# Changing an antibody's interface with a DUF982 protein

The target is a DUF982 domain-containing protein from Rhodobacterales, possibly one domain of the full protein. Its site combines helical surface with neighboring loops and mixes aromatic, aliphatic and charged side chains.

Target: MEIYWGEPMSFVISPEGEVKRFSTIEQAQYWLLRKWPVTDAARQSALGRLEAAMDCLGPVSEARRAFLHAACTAGFVPQEQAELPLAA

Starting antibody Fv: VH: QVQLQQSGGGSVKPGGSLKLSCSASGFSIKDYLMSWVRQTPEKRLEWVASMYNSRLIFYPDTVKGRFTISRDTVKNIVYLQMSSLRSEDTAMYYCVRNNYRLDYWGQGTTVTVSS VL: DVLLTQTPLSLPVSLGEQASISCRSSQSINPESPSGTFEWYLQKPGQSPKLLIYKISNRASGVPDRFSGSGSGTDFTLKISRVEAEDLGIYYCFQDKEYHDTFGGGTKLEIK

In silico complex, binder last:
Amino acid sequence: MEIYWGEPMSFVISPEGEVKRFSTIEQAQYWLLRKWPVTDAARQSALGRLEAAMDCLGPVSEARRAFLHAACTAGFVPQEQAELPLAA
Amino acid sequence: QVQLQQSGGGSVKPGGSLKLSCSASGFSIKDYLMSWVRQTPEKRLEWVASMYNSRLIFYPDTVKGRFTISRDTVKNIVYLQMSSLRSEDTAMYYCVRNNYRLDYWGQGTTVTVSS
Amino acid sequence: DVLLTQTPLSLPVSLGEQASISCRSSQSINPESPSGTFEWYLQKPGQSPKLLIYKISNRASGVPDRFSGSGSGTDFTLKISRVEAEDLGIYYCFQDKEYHDTFGGGTKLEIK
Repeated sequence: MEIYWGEPMSFVISPEGEVKRFSTIEQAQYWLLRKWPVTDAARQSALGRLEAAMDCLGPVSEARRAFLHAACTAGFVPQEQAELPLAA
Repeated sequence: QVQLQQSGGGSVKPGGSLKLSCSASGFSIKDYLMSWVRQTPEKRLEWVASMYNSRLIFYPDTVKGRFTISRDTVKNIVYLQMSSLRSEDTAMYYCVRNNYRLDYWGQGTTVTVSS
Repeated sequence: DVLLTQTPLSLPVSLGEQASISCRSSQSINPESPSGTFEWYLQKPGQSPKLLIYKISNRASGVPDRFSGSGSGTDFTLKISRVEAEDLGIYYCFQDKEYHDTFGGGTKLEIK
């Protein structure tokens, strides 16, 4: 059973403008482990905070913040910074 | 120096069970996605399980409900519990570390399911 | 599920010849995206498989220059410019999409 961490976090992940939405802690963990383009301290911190949130040893808000930071250092662009959120 | 040492294979009749073990050295399994991949007698490779923690566990439909991946992070061992075995489960089973790629493979453990 | 279809299944070659192995995927793979995983593995006789190429065209550590990977969309190719005896074995293409790993059926590279 996946753990939803509030509103999905969306990022532009490629030069062509591909968007990835992260709705659960497990989705974020999988990408940090298998799909992450960098191996930096922000990635390791995000993995730690996500694990703590899964184990109910830390707040989901810290996991979200750490993941946002890791995504930014990986070169992903938060979608909410791009433009108005218009549904199709 | 990374090593994956496997054990626990053998022969079993259809419907039987086996538990495979994979002892890791040179790294901590809690930090990696660990996988099991099997090679059939026809030399086809099939992924059968992956695990990072108790919530990040994946199986293909072919083994879901019959196979269970687990681990002991104190002993640094990954397990594959296989139940309701069928003749098509006959294969060489590899324990594999996933670090963006399948970068280290164990030596393989043979499982034979026959009557 | 992404289906990978390799051709040929068996590839007999003479030493020093060029070899070319094809892999076609049922879904498009974008090499510029972190989501676009595509790899080649070699299993030499009596050994476990080993990583050869990652992200379509990048050679793994210790892999000689005679190996090259290419492709885009659904069509991918592994080339060996001059086959040596140590290159014999079974080659597999591989992808990972949405947690599900799949391998191609394999291509056995062998001496004529």

H: and L: mark the antibody's heavy and light chains, each numbered sequentially; unprefixed residues belong to the target. Each candidate is built on and compared with the template, the best design so far. All structures and outcomes here are computed, and no affinity has been measured.

## Candidate 1: H:Asn53 to Met, L:Ser33 to Arg

H:Asn53 in CDR-H2 hydrogen-bonds to Gln29, and L:Ser33 in CDR-L1 to Glu18. How do longer side chains fare?

Prediction: The modelled interface deteriorates sharply, and the template stays. No reliable pose emerges. Lost hydrogen bonds or crowding could be responsible, at either position.

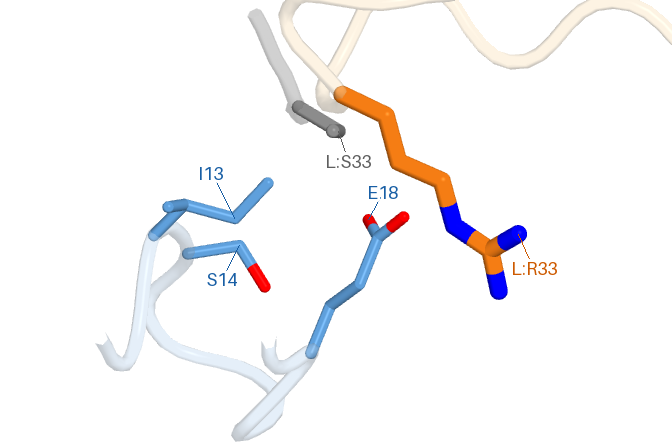
L:Ser33 to Arg near Ile13, Ser14 and Glu18, with the old side chain gray, the new orange and target residues blue. Dashes in these pictures mark polar contacts in a single prediction; the discussion ignores those that don't recur across predictions.

## Candidate 2: H:Tyr52 to Val, H:Asn53 to Ser

In CDR-H2, H:Tyr52 rests against Gln29 and Leu33, beside the H:Asn53 bond to Gln29. What follows from shrinking both?

Prediction: The calculation disfavors the pair. H:Val52 meets Tyr30 instead, H:Ser53 only grazes Glu26 and Gln29, and Glu51 gains a salt bridge with H:Lys30 but also a like-charged neighbor, H:Asp31. The shorter residues probably anchor the loop less well.

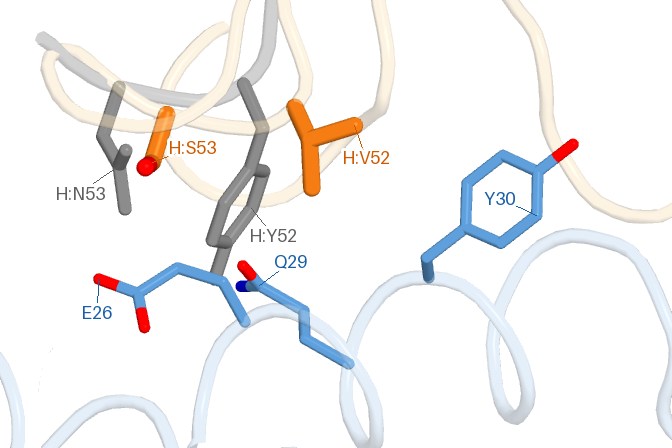
H:Tyr52 to Val and H:Asn53 to Ser near Glu26, Gln29 and Tyr30, with the old binder overlaid on the new pose.

## Candidate 3: H:Arg55 to Tyr, L:Asn30 to His

H:Arg55 in CDR-H2 lies against Ile3, Glu26 and Met54; L:Asn30 in CDR-L1 brushes Glu16 and Glu18. What do rings do here?

Prediction: The changes are predicted to be neutral and are not kept. H:Tyr55 packs against Ile3 and Met54 and hydrogen-bonds to the Met54 backbone, perhaps offsetting lost Glu26 contact. L:His30 finds no lasting partner.

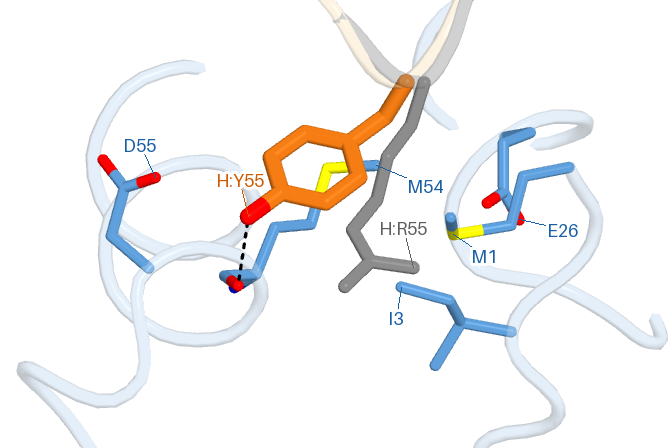
H:Arg55 to Tyr near Ile3, Glu26 and Met54.

## Candidate 4: H:Tyr100 to His, L:Glu32 to Asp

H:Tyr100 in CDR-H3 packs against Arg34 and Trp36 and hydrogen-bonds to Arg43. L:Glu32 in CDR-L1 skims Ser14, Pro15 and Glu16. Does shortening them matter?

Prediction: The modelled interface is essentially unchanged, so the template stands. H:His100 keeps the Trp36 packing and hydrogen-bonds to Arg34 and the Trp36 backbone, which may compensate for losing Arg43. L:Asp32 sits near the like-charged Glu16.

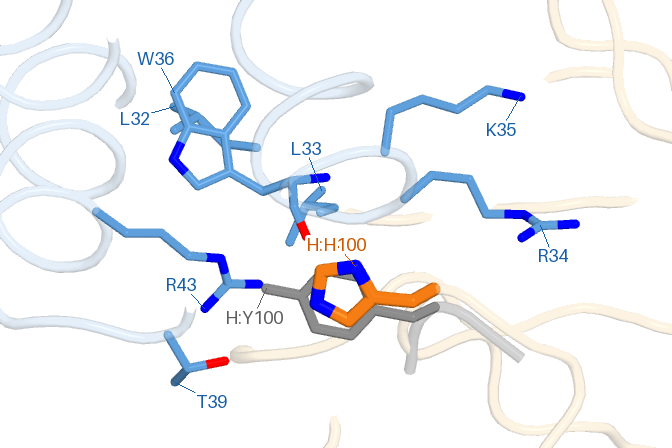
H:Tyr100 to His near Arg34, Trp36 and Arg43.

## Candidate 5: L:Asp96 to Asn

L:Asp96 in CDR-L3 forms salt bridges with Arg34 and Lys35, hydrogen-bonds to Tyr30, and bonds through its backbone to Lys35. What happens without its charge?

Prediction: The modelled interface improves, and this becomes the template. L:Asn96 hydrogen-bonds to Tyr30 and Lys35, retaining the backbone bond and Arg34 packing. H:Asn53 gains a bond to Glu51, while H:Tyr100 trades its Arg43 bond for packing against Lys35 and Pro37. An amide may preserve the polar fit while costing less than a carboxylate to remove from water.

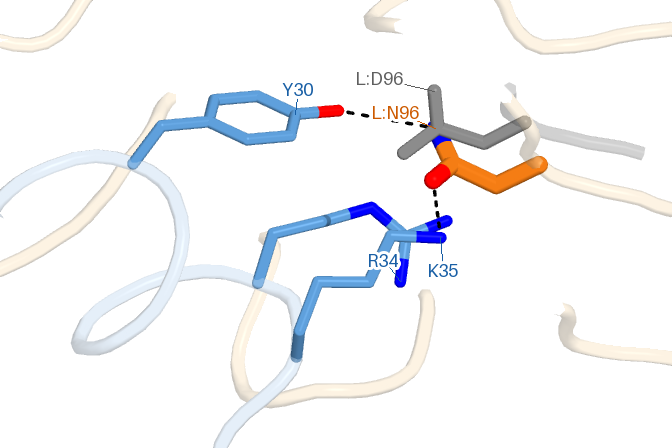
L:Asp96 to Asn near Tyr30, Arg34 and Lys35.

## Candidate 6: H:Leu33 to Trp, L:Tyr99 to Val

H:Leu33 in CDR-H1 lightly touches the target's Tyr30, Leu33 and Arg34. L:Tyr99 in CDR-L3 leans on Tyr30. How does redistributing bulk work out?

Prediction: A large predicted loss leaves the template in place. Both new residues pack against Tyr30, and H:Trp33 also against Arg34, but H:Asn53, H:Arg55 and H:Asn98 lose hydrogen bonds. The indole may displace its neighbors, though valine could also contribute.

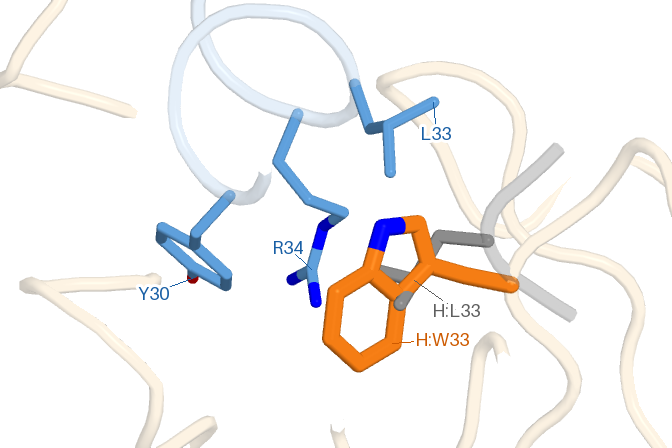
H:Leu33 to Trp near the target's Tyr30, Leu33 and Arg34.

## Candidate 7: H:Leu56 to Phe, L:Asn96 to Ala

H:Leu56 in CDR-H2 sits against Glu26, Gln29 and Tyr30, while L:Asn96 bonds to Tyr30 and Lys35. What comes of enlarging one and trimming the other?

Prediction: The pair is predicted to be strongly deleterious and is dropped. With no dependable pose, explanations are tentative: alanine cannot make side-chain hydrogen bonds, and phenylalanine may crowd the helix.

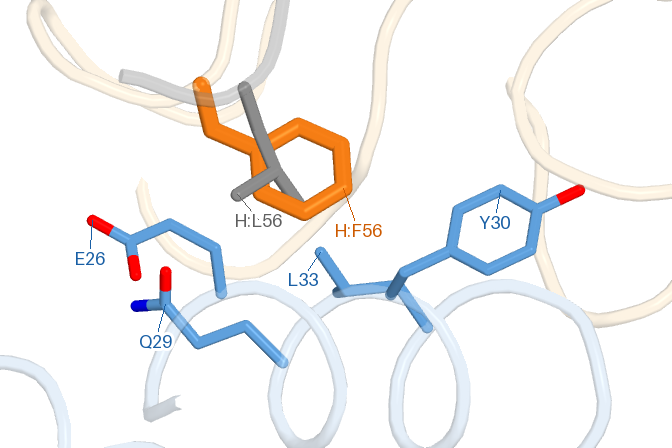
H:Leu56 to Phe near Glu26, Gln29 and Tyr30.

## Candidate 8: H:Asn99 to Asp, H:Tyr100 to Leu

In CDR-H3, H:Asn99 hardly reaches Leu33 and Arg43. H:Tyr100 packs along Arg34 to Pro37, its backbone bonding to Leu33 and Arg34. How do an acid and an aliphatic residue compare?

Prediction: The calculation favors them, and both enter the template. H:Asp99 forms a salt bridge with Arg43. H:Leu100 keeps the backbone bond to Leu33 and packs against Arg34, Trp36 and Arg43. Charge pairing beside compact nonpolar packing plausibly suits this patch, but neither change can be credited alone.

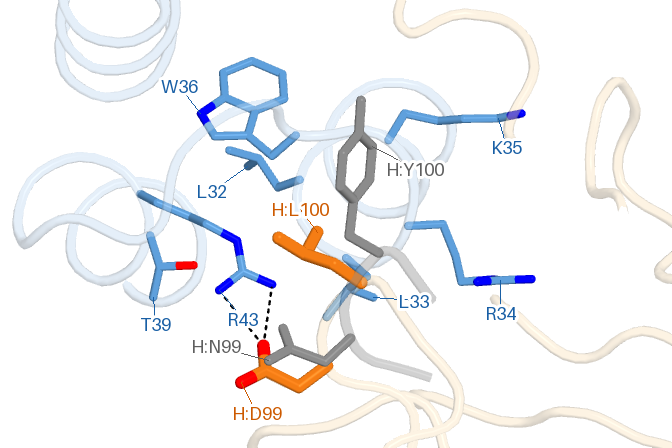
H:Asn99 to Asp and H:Tyr100 to Leu near Arg34, Trp36 and Arg43.

## Candidate 9: L:Glu32 to Lys, L:Ser33 to Ala

L:Glu32 now touches Pro15 and Glu16, and L:Ser33 hydrogen-bonds to Glu18. What is the effect of reversing a charge and removing a hydroxyl?

Prediction: These changes are expected to hurt and are set aside. L:Lys32 makes a salt bridge with Glu16, but L:Ala33 loses steady contact. The bonds from L:Asn30 to Glu16 and L:Ser35 to Glu18 also vanish, suggesting that this network outweighs the new ion pair.

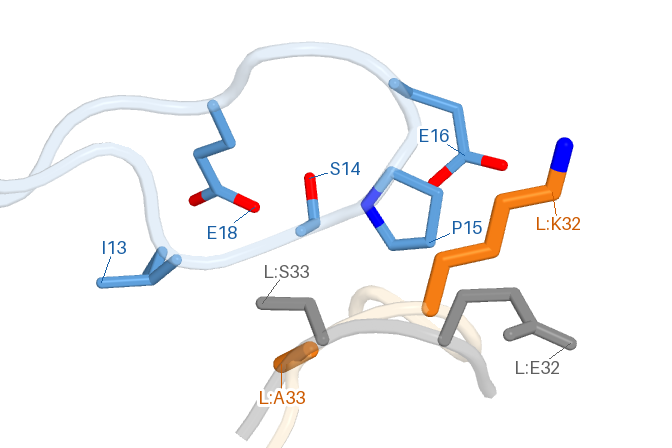
L:Glu32 to Lys and L:Ser33 to Ala near Pro15, Glu16 and Glu18.

## Candidate 10: H:Arg55 to Lys, H:Arg101 to His

H:Arg55 now bonds to the Met1 backbone, forms a salt bridge with Glu26 and packs against Ile3 and Met54. H:Arg101 in CDR-H3 has no stable target contact. Does replacing these arginines matter?

Prediction: The calculation registers little difference, and the template remains. H:Lys55 retains only packing against Glu26 and Met54; H:His101 stays unengaged. Position 55 appears tolerant, as it was with tyrosine.

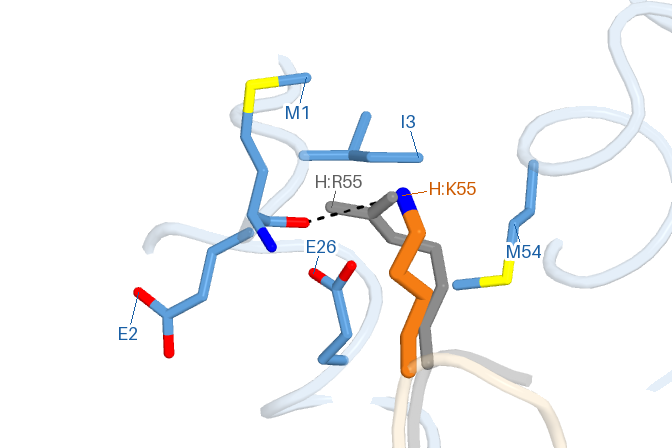
H:Arg55 to Lys near Met1, Ile3, Glu26 and Met54.

## Candidate 11: H:Leu100 to Met, L:Tyr99 to Leu

H:Leu100 nestles against Arg34, Trp36 and Arg43, and L:Tyr99 against Tyr30. How do these hydrophobic replacements fare?

Prediction: The result is a predicted loss, and neither is adopted. H:Met100 gains a backbone bond to Arg34 but loses Arg43 packing, while L:Leu99 still meets Tyr30. Flexible methionine may fill the space less well than branched leucine.

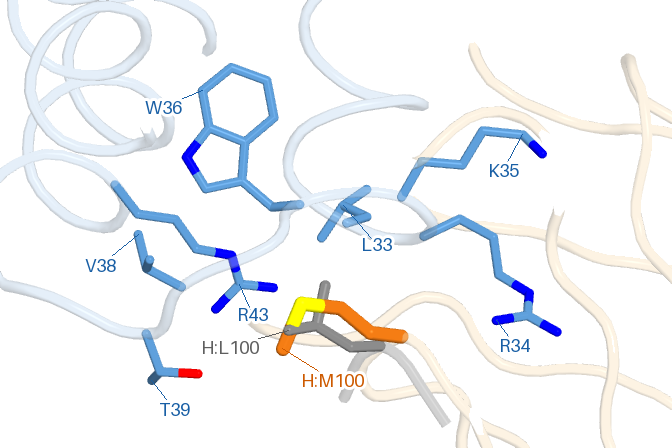
H:Leu100 to Met near Arg34, Trp36 and Arg43.

## Candidate 12: H:Asn98 to Ala, L:Tyr99 to Leu

H:Asn98 in CDR-H3 packs against and hydrogen-bonds to Arg34; L:Tyr99 contacts Tyr30. What happens when both lose their polar groups?

Prediction: The pair is expected to help and joins the template. H:Ala98 still touches Arg34 and L:Leu99 still touches Tyr30, but the contacts do not explain the gain. Since L:Leu99 appears in both this candidate and the previous one, the accompanying heavy-chain change probably accounts for their difference.

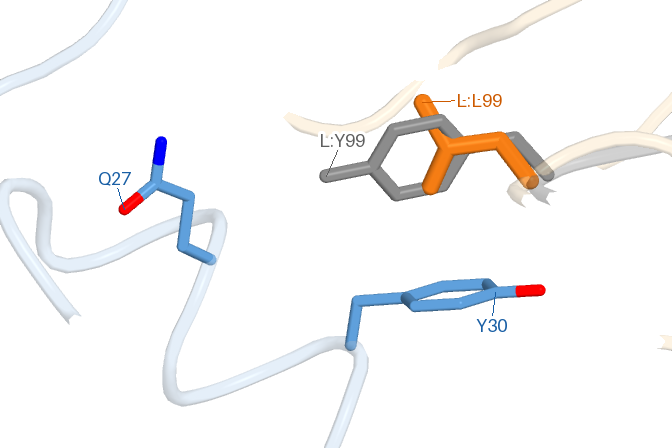
L:Tyr99 to Leu near Gln27 and Tyr30.

## Candidate 13: H:Leu100 to Asp, L:Asn96 to Tyr

H:Leu100 packs against Arg34, Trp36 and Arg43; L:Asn96 bonds to Tyr30 and Lys35. Do an acid and a phenol suit these basic surroundings?

Prediction: The calculation strongly disfavors them, and the template holds. H:Asp100 makes only glancing contact, and H:Asp99 loses its Arg43 salt bridge. L:Tyr96 packs against Arg34 and Lys35 and bonds to the Arg34 backbone, but loses Tyr30. The adjacent acids may repel each other while giving up nonpolar packing.

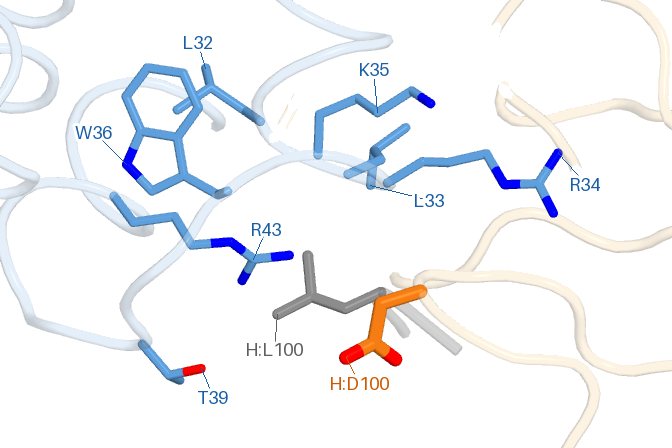
H:Leu100 to Asp near Arg34, Trp36 and Arg43.

## Candidate 14: H:Tyr52 to His, L:Asn96 to Trp

H:Tyr52 covers Gln29 and Leu33, and L:Asn96 links Tyr30 with Lys35. What do nitrogen-containing rings bring?

Prediction: A large predicted loss follows, so neither is retained. H:His52 keeps Leu33 and bonds to Glu51, but loses Gln29. L:Trp96 lies against Arg34 and Lys35 without asparagine's hydrogen bonds, which bulk probably cannot replace.

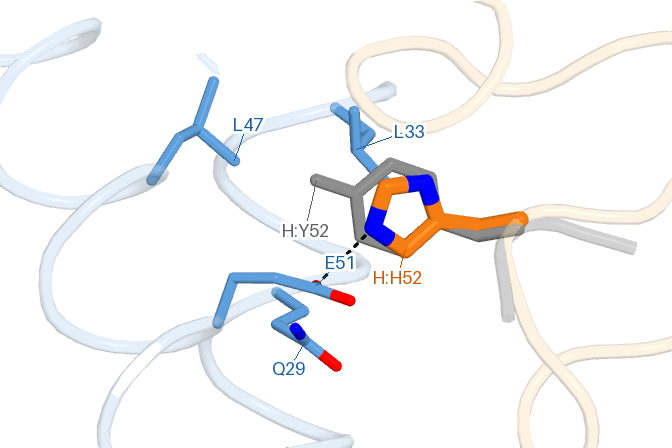
H:Tyr52 to His near Gln29, Leu33 and Glu51.

## Candidate 15: H:Tyr52 to Leu, L:Asn96 to Leu

Again H:Tyr52 starts against Gln29 and Leu33, with L:Asn96 bonded to Tyr30 and Lys35. How does leucine serve at both positions?

Prediction: The modelled interface deteriorates markedly, and the template is unchanged. H:Leu52 preserves both packing partners, whereas L:Leu96 touches Arg34 and Lys35 without hydrogen bonding. Leucine resembles asparagine in size, so missing polarity is a likely cause, although position 52 may contribute.

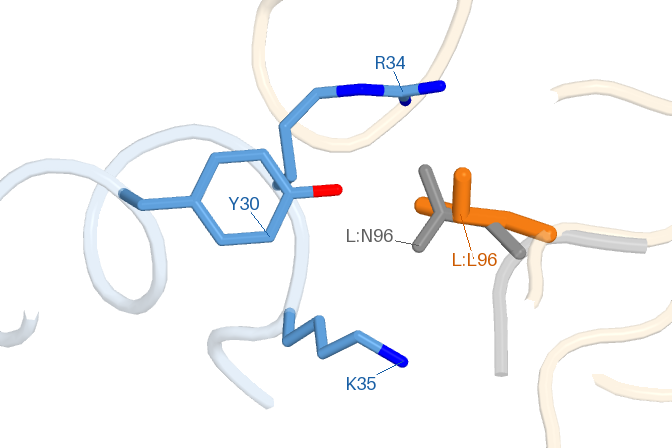
L:Asn96 to Leu near Tyr30, Arg34 and Lys35.

## The resulting design

Candidate 12 is the best overall, with a confidently modelled interface and a large predicted gain over the start. It carries H:Ala98, H:Asp99, H:Leu100, L:Asn96 and L:Leu99.

Final sequence: VH: QVQLQQSGGGSVKPGGSLKLSCSASGFSIKDYLMSWVRQTPEKRLEWVASMYNSRLIFYPDTVKGRFTISRDTVKNIVYLQMSSLRSEDTAMYYCVRADLRLDYWGQGTTVTVSS VL: DVLLTQTPLSLPVSLGEQASISCRSSQSINPESPSGTFEWYLQKPGQSPKLLIYKISNRASGVPDRFSGSGSGTDFTLKISRVEAEDLGIYYCFQNKELHDTFGGGTKLEIK

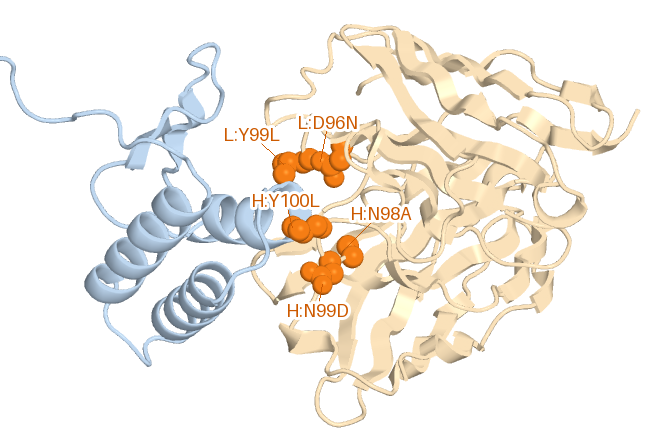
The final complex, with the target pale blue, the binder pale orange and side chains differing from the start as orange spheres.

## What the target wants from a binder

The predictions favor a small, neutral hydrogen-bonding residue between Tyr30 and Lys35. L:Asn96 is the only change supported in isolation, and every candidate replacing it fares far worse, though always with a second change.

Around Arg34, Trp36 and Arg43, they favor compact nonpolar residues with well-placed acids: H:Ala98 and H:Leu100 pack, H:Asp99 pairs with Arg43, and L:Asp101 pairs with Arg34. Tyr30 takes hydrophobic contacts from H:Leu56, H:Phe58 and L:Leu99.

They also favor keeping H:Tyr52 and H:Asn53 against Gln29, the hydroxyls of L:Ser33 and L:Ser35 at Glu18, and L:Pro34 against Ile13, Trp31 and Phe76. H:Arg55 looks more replaceable.

On the evidence of paired changes, the predictions argue against extra bulk at H:Leu33 or H:Leu56, methionine or aspartate at H:Leu100, and trading a hydrogen-bond network for a salt bridge.